User: The target is a signal transduction histidine kinase dimerisation/phosphoacceptor domain-containing protein from Sphingobacteriales.

Target sequence: MAAEDTNKPRDFDMLKHDIKNQLSNIQLALEGLRYEVEDNNSDLNLYLDSLTQSAQKIDKLLEGFE

Starting minibinder: MNKKELKKLIEEFKNSKSPNLRVMGEGAEAAFKEAEKEDPNLSEKDIIRILIVGAEKAIPFILYRDDKTAVKLGLLDPSKLNQ

Structure prediction before any mutation:
Amino acid sequence: MAAEDTNKPRDFDMLKHDIKNQLSNIQLALEGLRYEVEDNNSDLNLYLDSLTQSAQKIDKLLEGFE
Amino acid sequence: MNKKELKKLIEEFKNSKSPNLRVMGEGAEAAFKEAEKEDPNLSEKDIIRILIVGAEKAIPFILYRDDKTAVKLGLLDPSKLNQ
Repeated sequence: MAAEDTNKPRDFDMLKHDIKNQLSNIQLALEGLRYEVEDNNSDLNLYLDSLTQSAQKIDKLLEGFE
Repeated sequence: MNKKELKKLIEEFKNSKSPNLRVMGEGAEAAFKEAEKEDPNLSEKDIIRILIVGAEKAIPFILYRDDKTAVKLGLLDPSKLNQ
């Protein structure tokens, strides 16, 4: 009986890469929000939308993994 | 964005299907209550700061959802789970 690897043969590095990309988007959006606090250009909704969309995409990537 | 709109946004996040948005909403709510204790007249800059704090509090959850997932993704050192 072959004891198959208990992990599925999956490209886990690809999931990690995609999550890190969305984390970078979140960090950039946070930097934009901090800029709005200090000396803004009235783009609050843009940064807020970017942040929320990336957070939602990470949720979707994790659900799609299973 | 004003205080009333922020409160509505926080409730929308807390009721979201997205776990990440729920955590962001809980974090923003905590920051909102703390800011109101100091000064109930929140400026526009205070409102933006509350959103930043909410997002920052969600980052650990966003990074690793839970400790097991974070270790699997290489985002959390298993030796640091106790600390």

Reply: All structures and outcomes here are computed predictions, untested by experiment.

User: What do I52W and L73M do together? In the binder's third helix, I52 rests against target L30, L33 and R34, and L73 against target F12, L15 and I19.

Reply: Computed binding goes down, so the starting design remains the current lead. No reliable pose emerges. Tryptophan may crowd its site, but either replacement could be responsible.

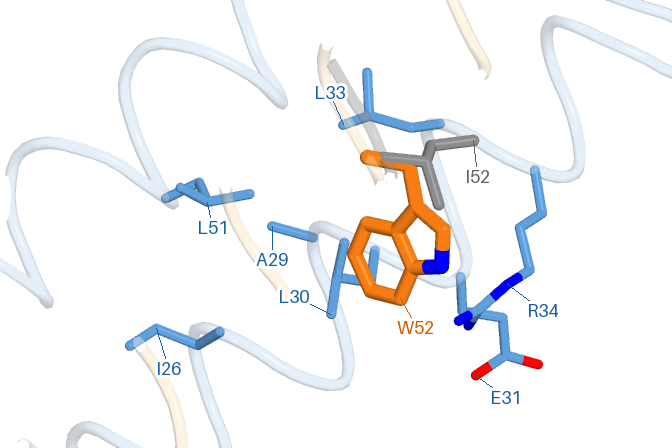
I52W overlaid on the earlier pose near target L30, L33 and R34, with the old side chain gray, the new orange and target residues blue. Each close-up shows one of several predicted models, with close polar atoms joined by dashes; the discussion ignores those that don't recur across predictions.

User: What about E44R with T69I, in the same helix? E44 has no stable target contact, and T69 only grazes target L62.

Reply: The modelled interface improves, making this the current lead. R44 forms a salt bridge with target E36 and a hydrogen bond to N40, while I69 meets target F65. Complementary charge and added hydrophobic contact could both contribute.

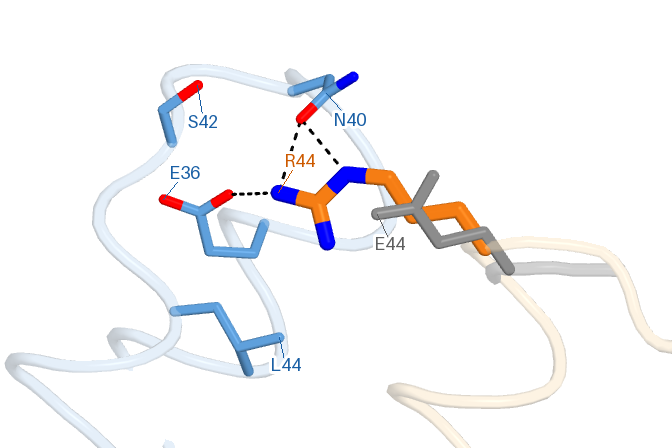
E44R with target E36 and N40.

User: And L21H with E56Y? L21, in the second helix, touches target T52 and Q56, while E56, in the third, pairs with target R34.

Reply: This variant underperforms badly in silico and cannot be placed with confidence. A more polar residue at 21 or a bulky ring at 56 might disrupt the fit.

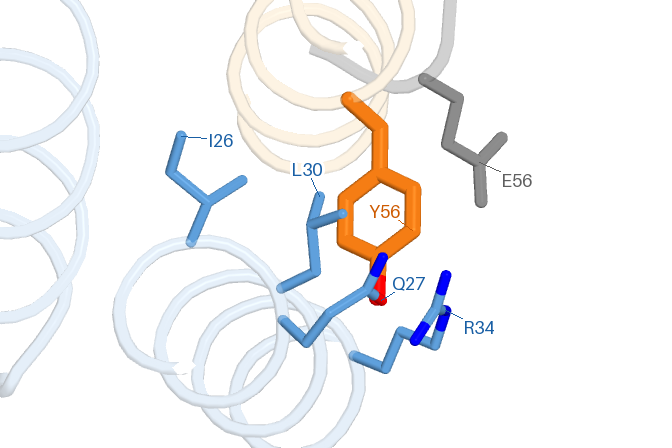
E56Y overlaid on the earlier pose near target L30 and R34.

User: How do F13P and I52V fare? F13, in the first helix, lies against target T52, and I52 against target L33 and R34.

Reply: Computed binding goes down sharply, leaving no dependable pose. Proline may break the helix and valine may underfill its site, though their effects cannot be separated.

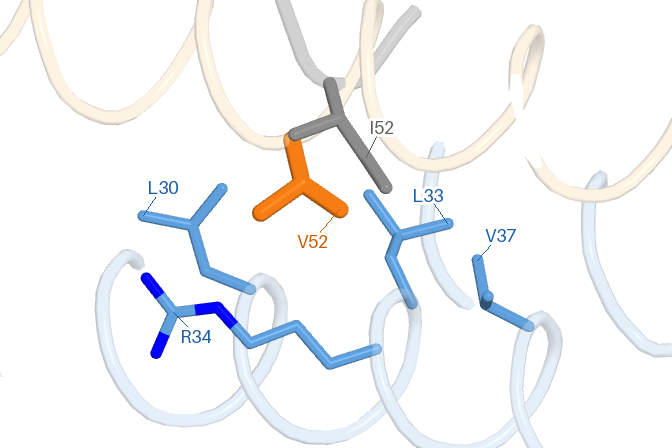
I52V with target L30, L33 and R34.

User: What of I52F with K72Q? I52 still contacts target L33 and R34, and K72, late in the third helix, touches target F12.

Reply: The modelled interface deteriorates severely, and the binder's placement is uncertain. Larger and smaller residues at 52 have now both fared poorly, suggesting a snug fit for isoleucine, but each came with another replacement.

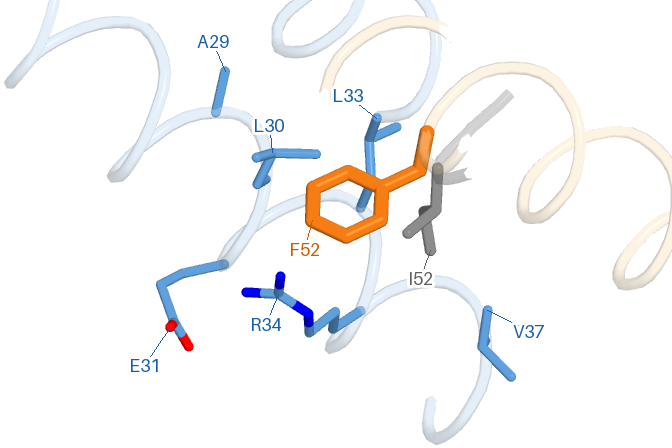
I52F overlaid on the earlier pose near target L30, L33 and R34.

User: What does L73Q do alone? The leucine sits against target L15, K16 and I19.

Reply: It outperforms the current lead by a wide margin in silico and takes its place. Q73 now touches target F12, as does binder I69, while binder I59 and I62 gain target I26 and L23 respectively. The helix may seat differently, though these contacts do not establish why glutamine helps so much.

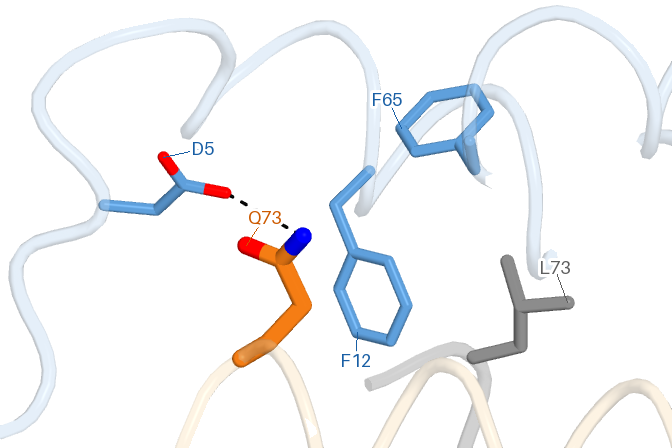
L73Q with target D5, F12 and F65, the old binder overlaid on the new pose.

User: And E56A? The glutamate leans on target L30 and forms a salt bridge with R34.

Reply: Computed binding goes down steeply, with no trustworthy pose. Alanine offers neither the reach nor the polar tip of glutamate, and either loss could matter.

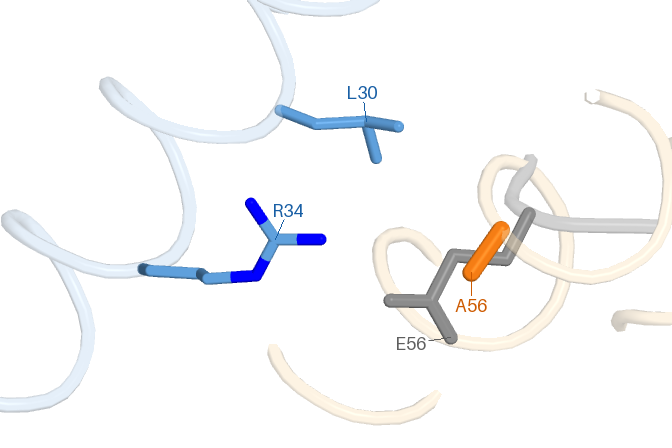
E56A overlaid on the earlier pose near target L30 and R34.

User: What happens with D66L, in the third helix? The aspartate makes a salt bridge with target K16.

Reply: The modelled interface improves, and this becomes the current lead. L66 nestles among target F12, L15, K16 and I19, while binder Q73 and L75 pick up target K8 and P9 respectively. Covering this largely hydrophobic patch is probably worth more than the lost charge pair.

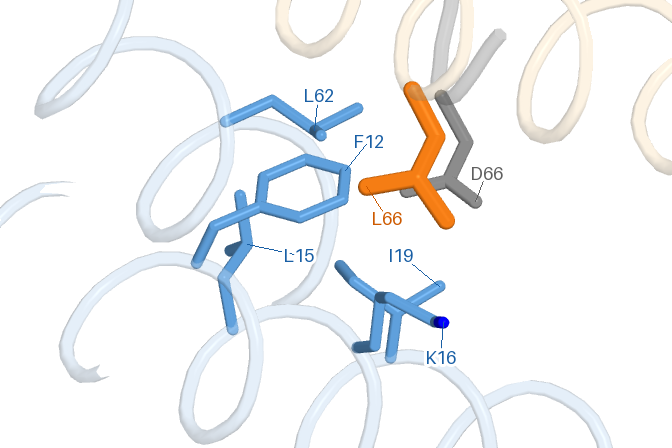
D66L with target F12, L15, K16 and I19.

User: How about R44K? The arginine makes a salt bridge with target E36 and hydrogen bonds to its backbone and to N40.

Reply: Computed binding holds steady, so R44 stays. Lysine still touches target N40 but loses those polar links, suggesting that they are dispensable here.

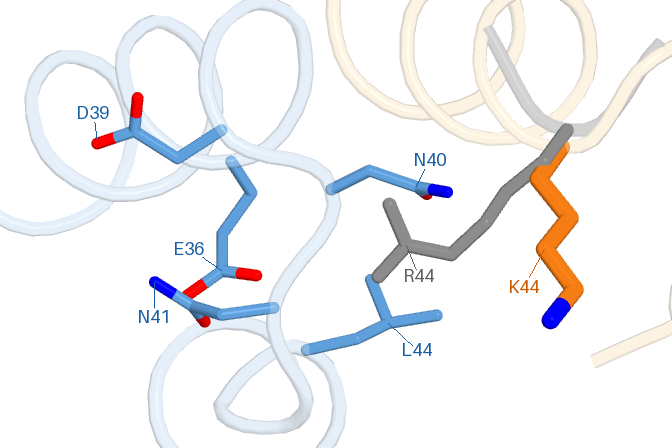
R44K with target E36 and N40.

User: What does L75F do? This loop leucine touches target P9 and F12.

Reply: The variant performs about equally in silico and is not kept. The ring also reaches target K8, but binder L66 loses target I19, so the changes may offset each other.

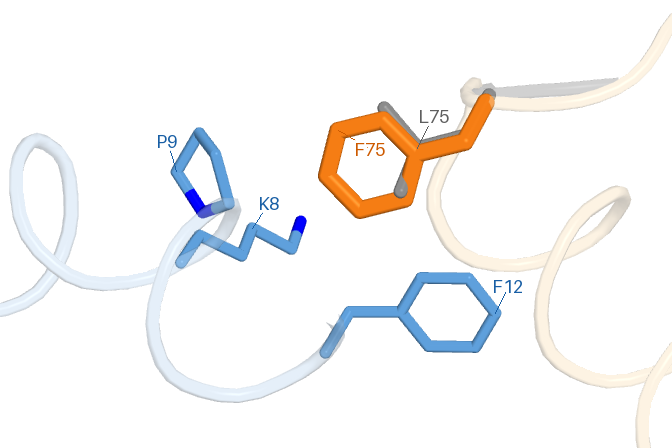
L75F with target K8, P9 and F12.

User: And L51I, in the third helix? The binder's leucine only brushes target L44.

Reply: The modelled interface is essentially unchanged, and leucine stays. Isoleucine skims target L33, L44 and L48, probably too lightly to matter.

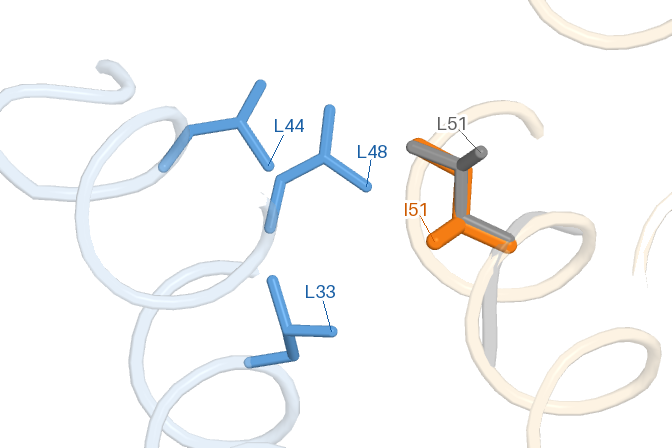
L51I with target L33, L44 and L48.

User: What about F13I with K45F? F13 contacts target T52, and K45, early in the third helix, contacts target V37.

Reply: The pair underperforms in silico. I13 has no consistent target contact, and F45 still touches V37 while binder R49 loses it. Shorter reach at 13 or crowding at 45 could explain the decline.

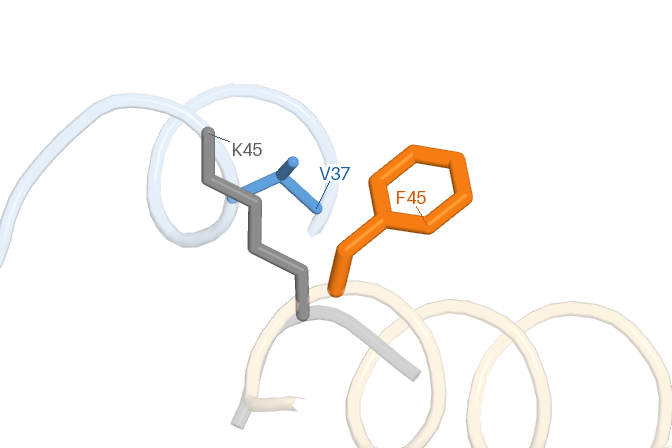
K45F with target V37.

User: How do I69Y and L75N fare? I69 touches target F12, L15, L62, F65 and E66, and L75 touches target P9 and F12.

Reply: Computed binding goes down. Y69 loses target L62 and E66, and N75 loses P9. Both put polar groups against mostly nonpolar surface, so either may be at fault.

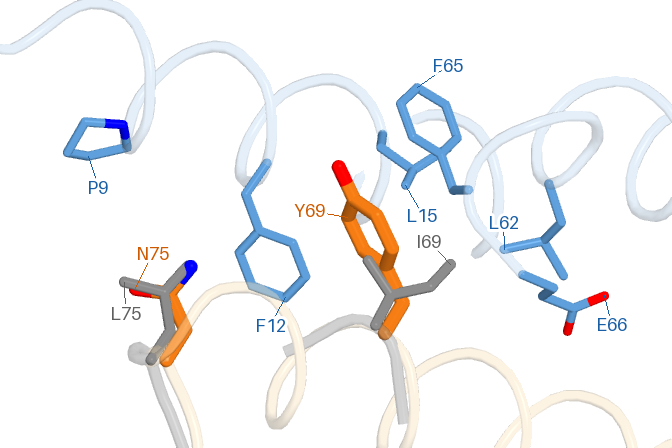
I69Y and L75N with target P9, F12, L15, L62, F65 and E66.

User: What of R65E, in the third helix? The arginine forms salt bridges with target D59 and E66 and rests on L62.

Reply: The modelled interface deteriorates greatly. E65 keeps target L62 but loses both bridges and sits near the like-charged E66, while binder I69 loses target L15 and L62. Attraction has probably turned into repulsion.

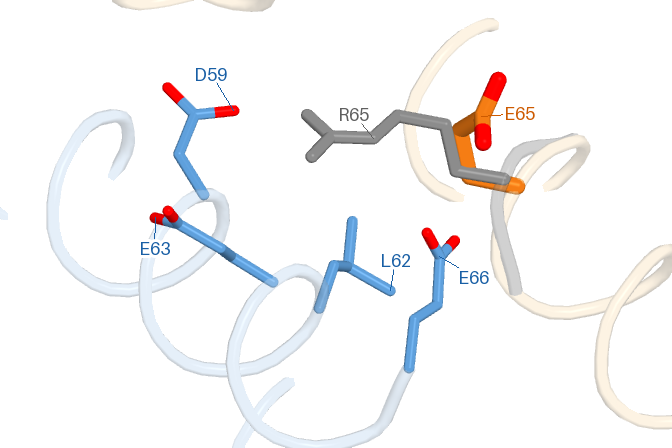
R65E with target D59, L62, E63 and E66.

User: And P19S, at the start of the second helix? The proline lies against target D59.

Reply: Computed binding hardly moves, so proline stays. Serine gains a hydrogen bond to target D59 while binder N20 loses one, apparently an even trade.

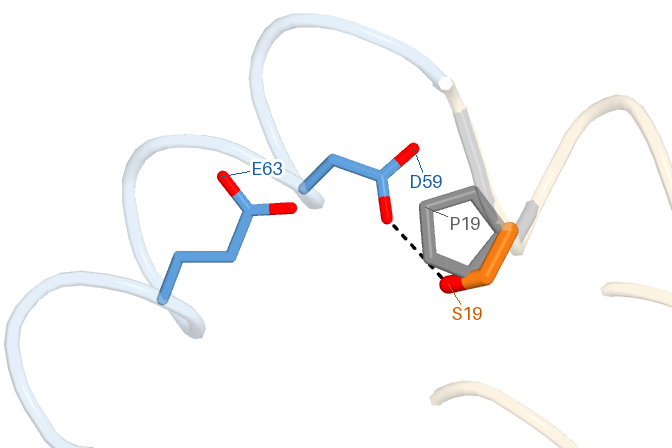
P19S with target D59 and E63.

User: What does L21M do? The leucine contacts target T52 and Q56.

Reply: In silico it roughly ties with the current lead, which stands. Methionine touches the same two residues, suggesting that either nonpolar chain fits.

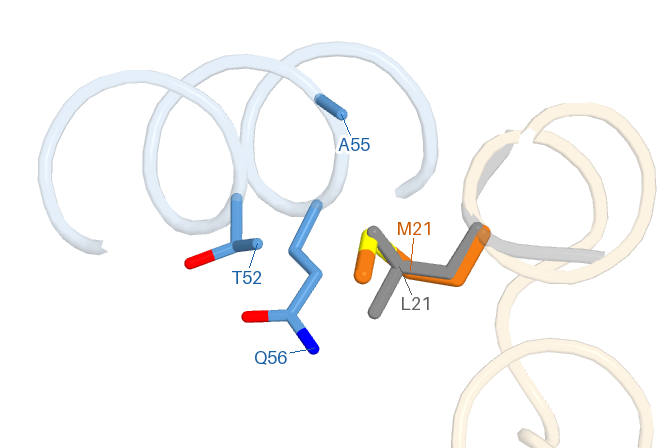
L21M with target T52 and Q56.

User: How about E56Q with Q73L? E56 touches target L30 and pairs with R34, while Q73 touches target K8.

Reply: The modelled interface is about as good as before, and neither is kept. Q56 retains target L30 without the salt bridge, and L73 touches target K8 and F12. Length may matter more than charge at 56, and glutamine's advantage at 73 may have faded with L66 present, though the replacements could mask each other.

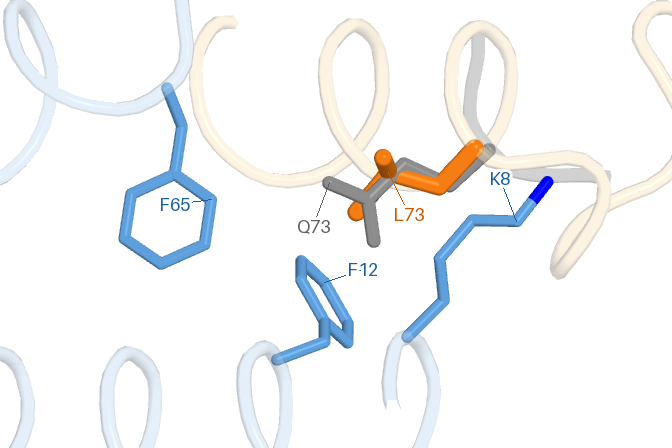
Q73L with target K8, F12 and F65.

User: Which design is best overall, and what does this target want?

Reply: The best carries E44R, D66L, T69I and L73Q. It far outperforms the start in silico, with a confidently predicted interface.

Final sequence: MNKKELKKLIEEFKNSKSPNLRVMGEGAEAAFKEAEKEDPNLSRKDIIRILIVGAEKAIPFILYRLDKIAVKQGLLDPSKLNQ

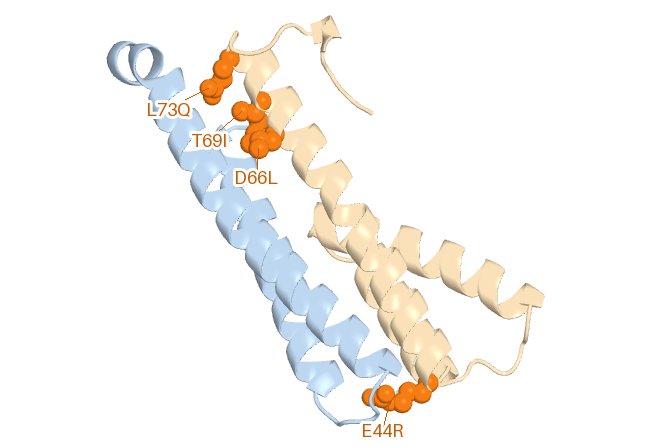
The final complex, with the target pale blue, the binder pale orange and side chains that differ from the start as orange spheres.

The predictions favor a long third helix presenting nonpolar side chains: L66 against target F12, L15 and I19, I69 against F12, L62 and F65, and probably I52 against L33 and R34. They favor arginine at binder 65, facing target D59 and E66, and accept arginine or lysine at 44, near target N40. Binder 56 appears to need glutamate or glutamine to reach target L30. Glutamine at 73 brings a large computed gain, though perhaps only in some contexts.

Leucine or phenylalanine suits binder 75, and leucine or methionine suits 21. Binder F13 on target T52 and the N20 hydrogen bonds to target A55 and D59 complete the main contacts, although N20 is never varied.

The clearest things to avoid are a negative charge at 65 and alanine at 56. Paired replacements also argue, less firmly, against resizing 52, replacing F13, or putting polar groups at 69 and 75.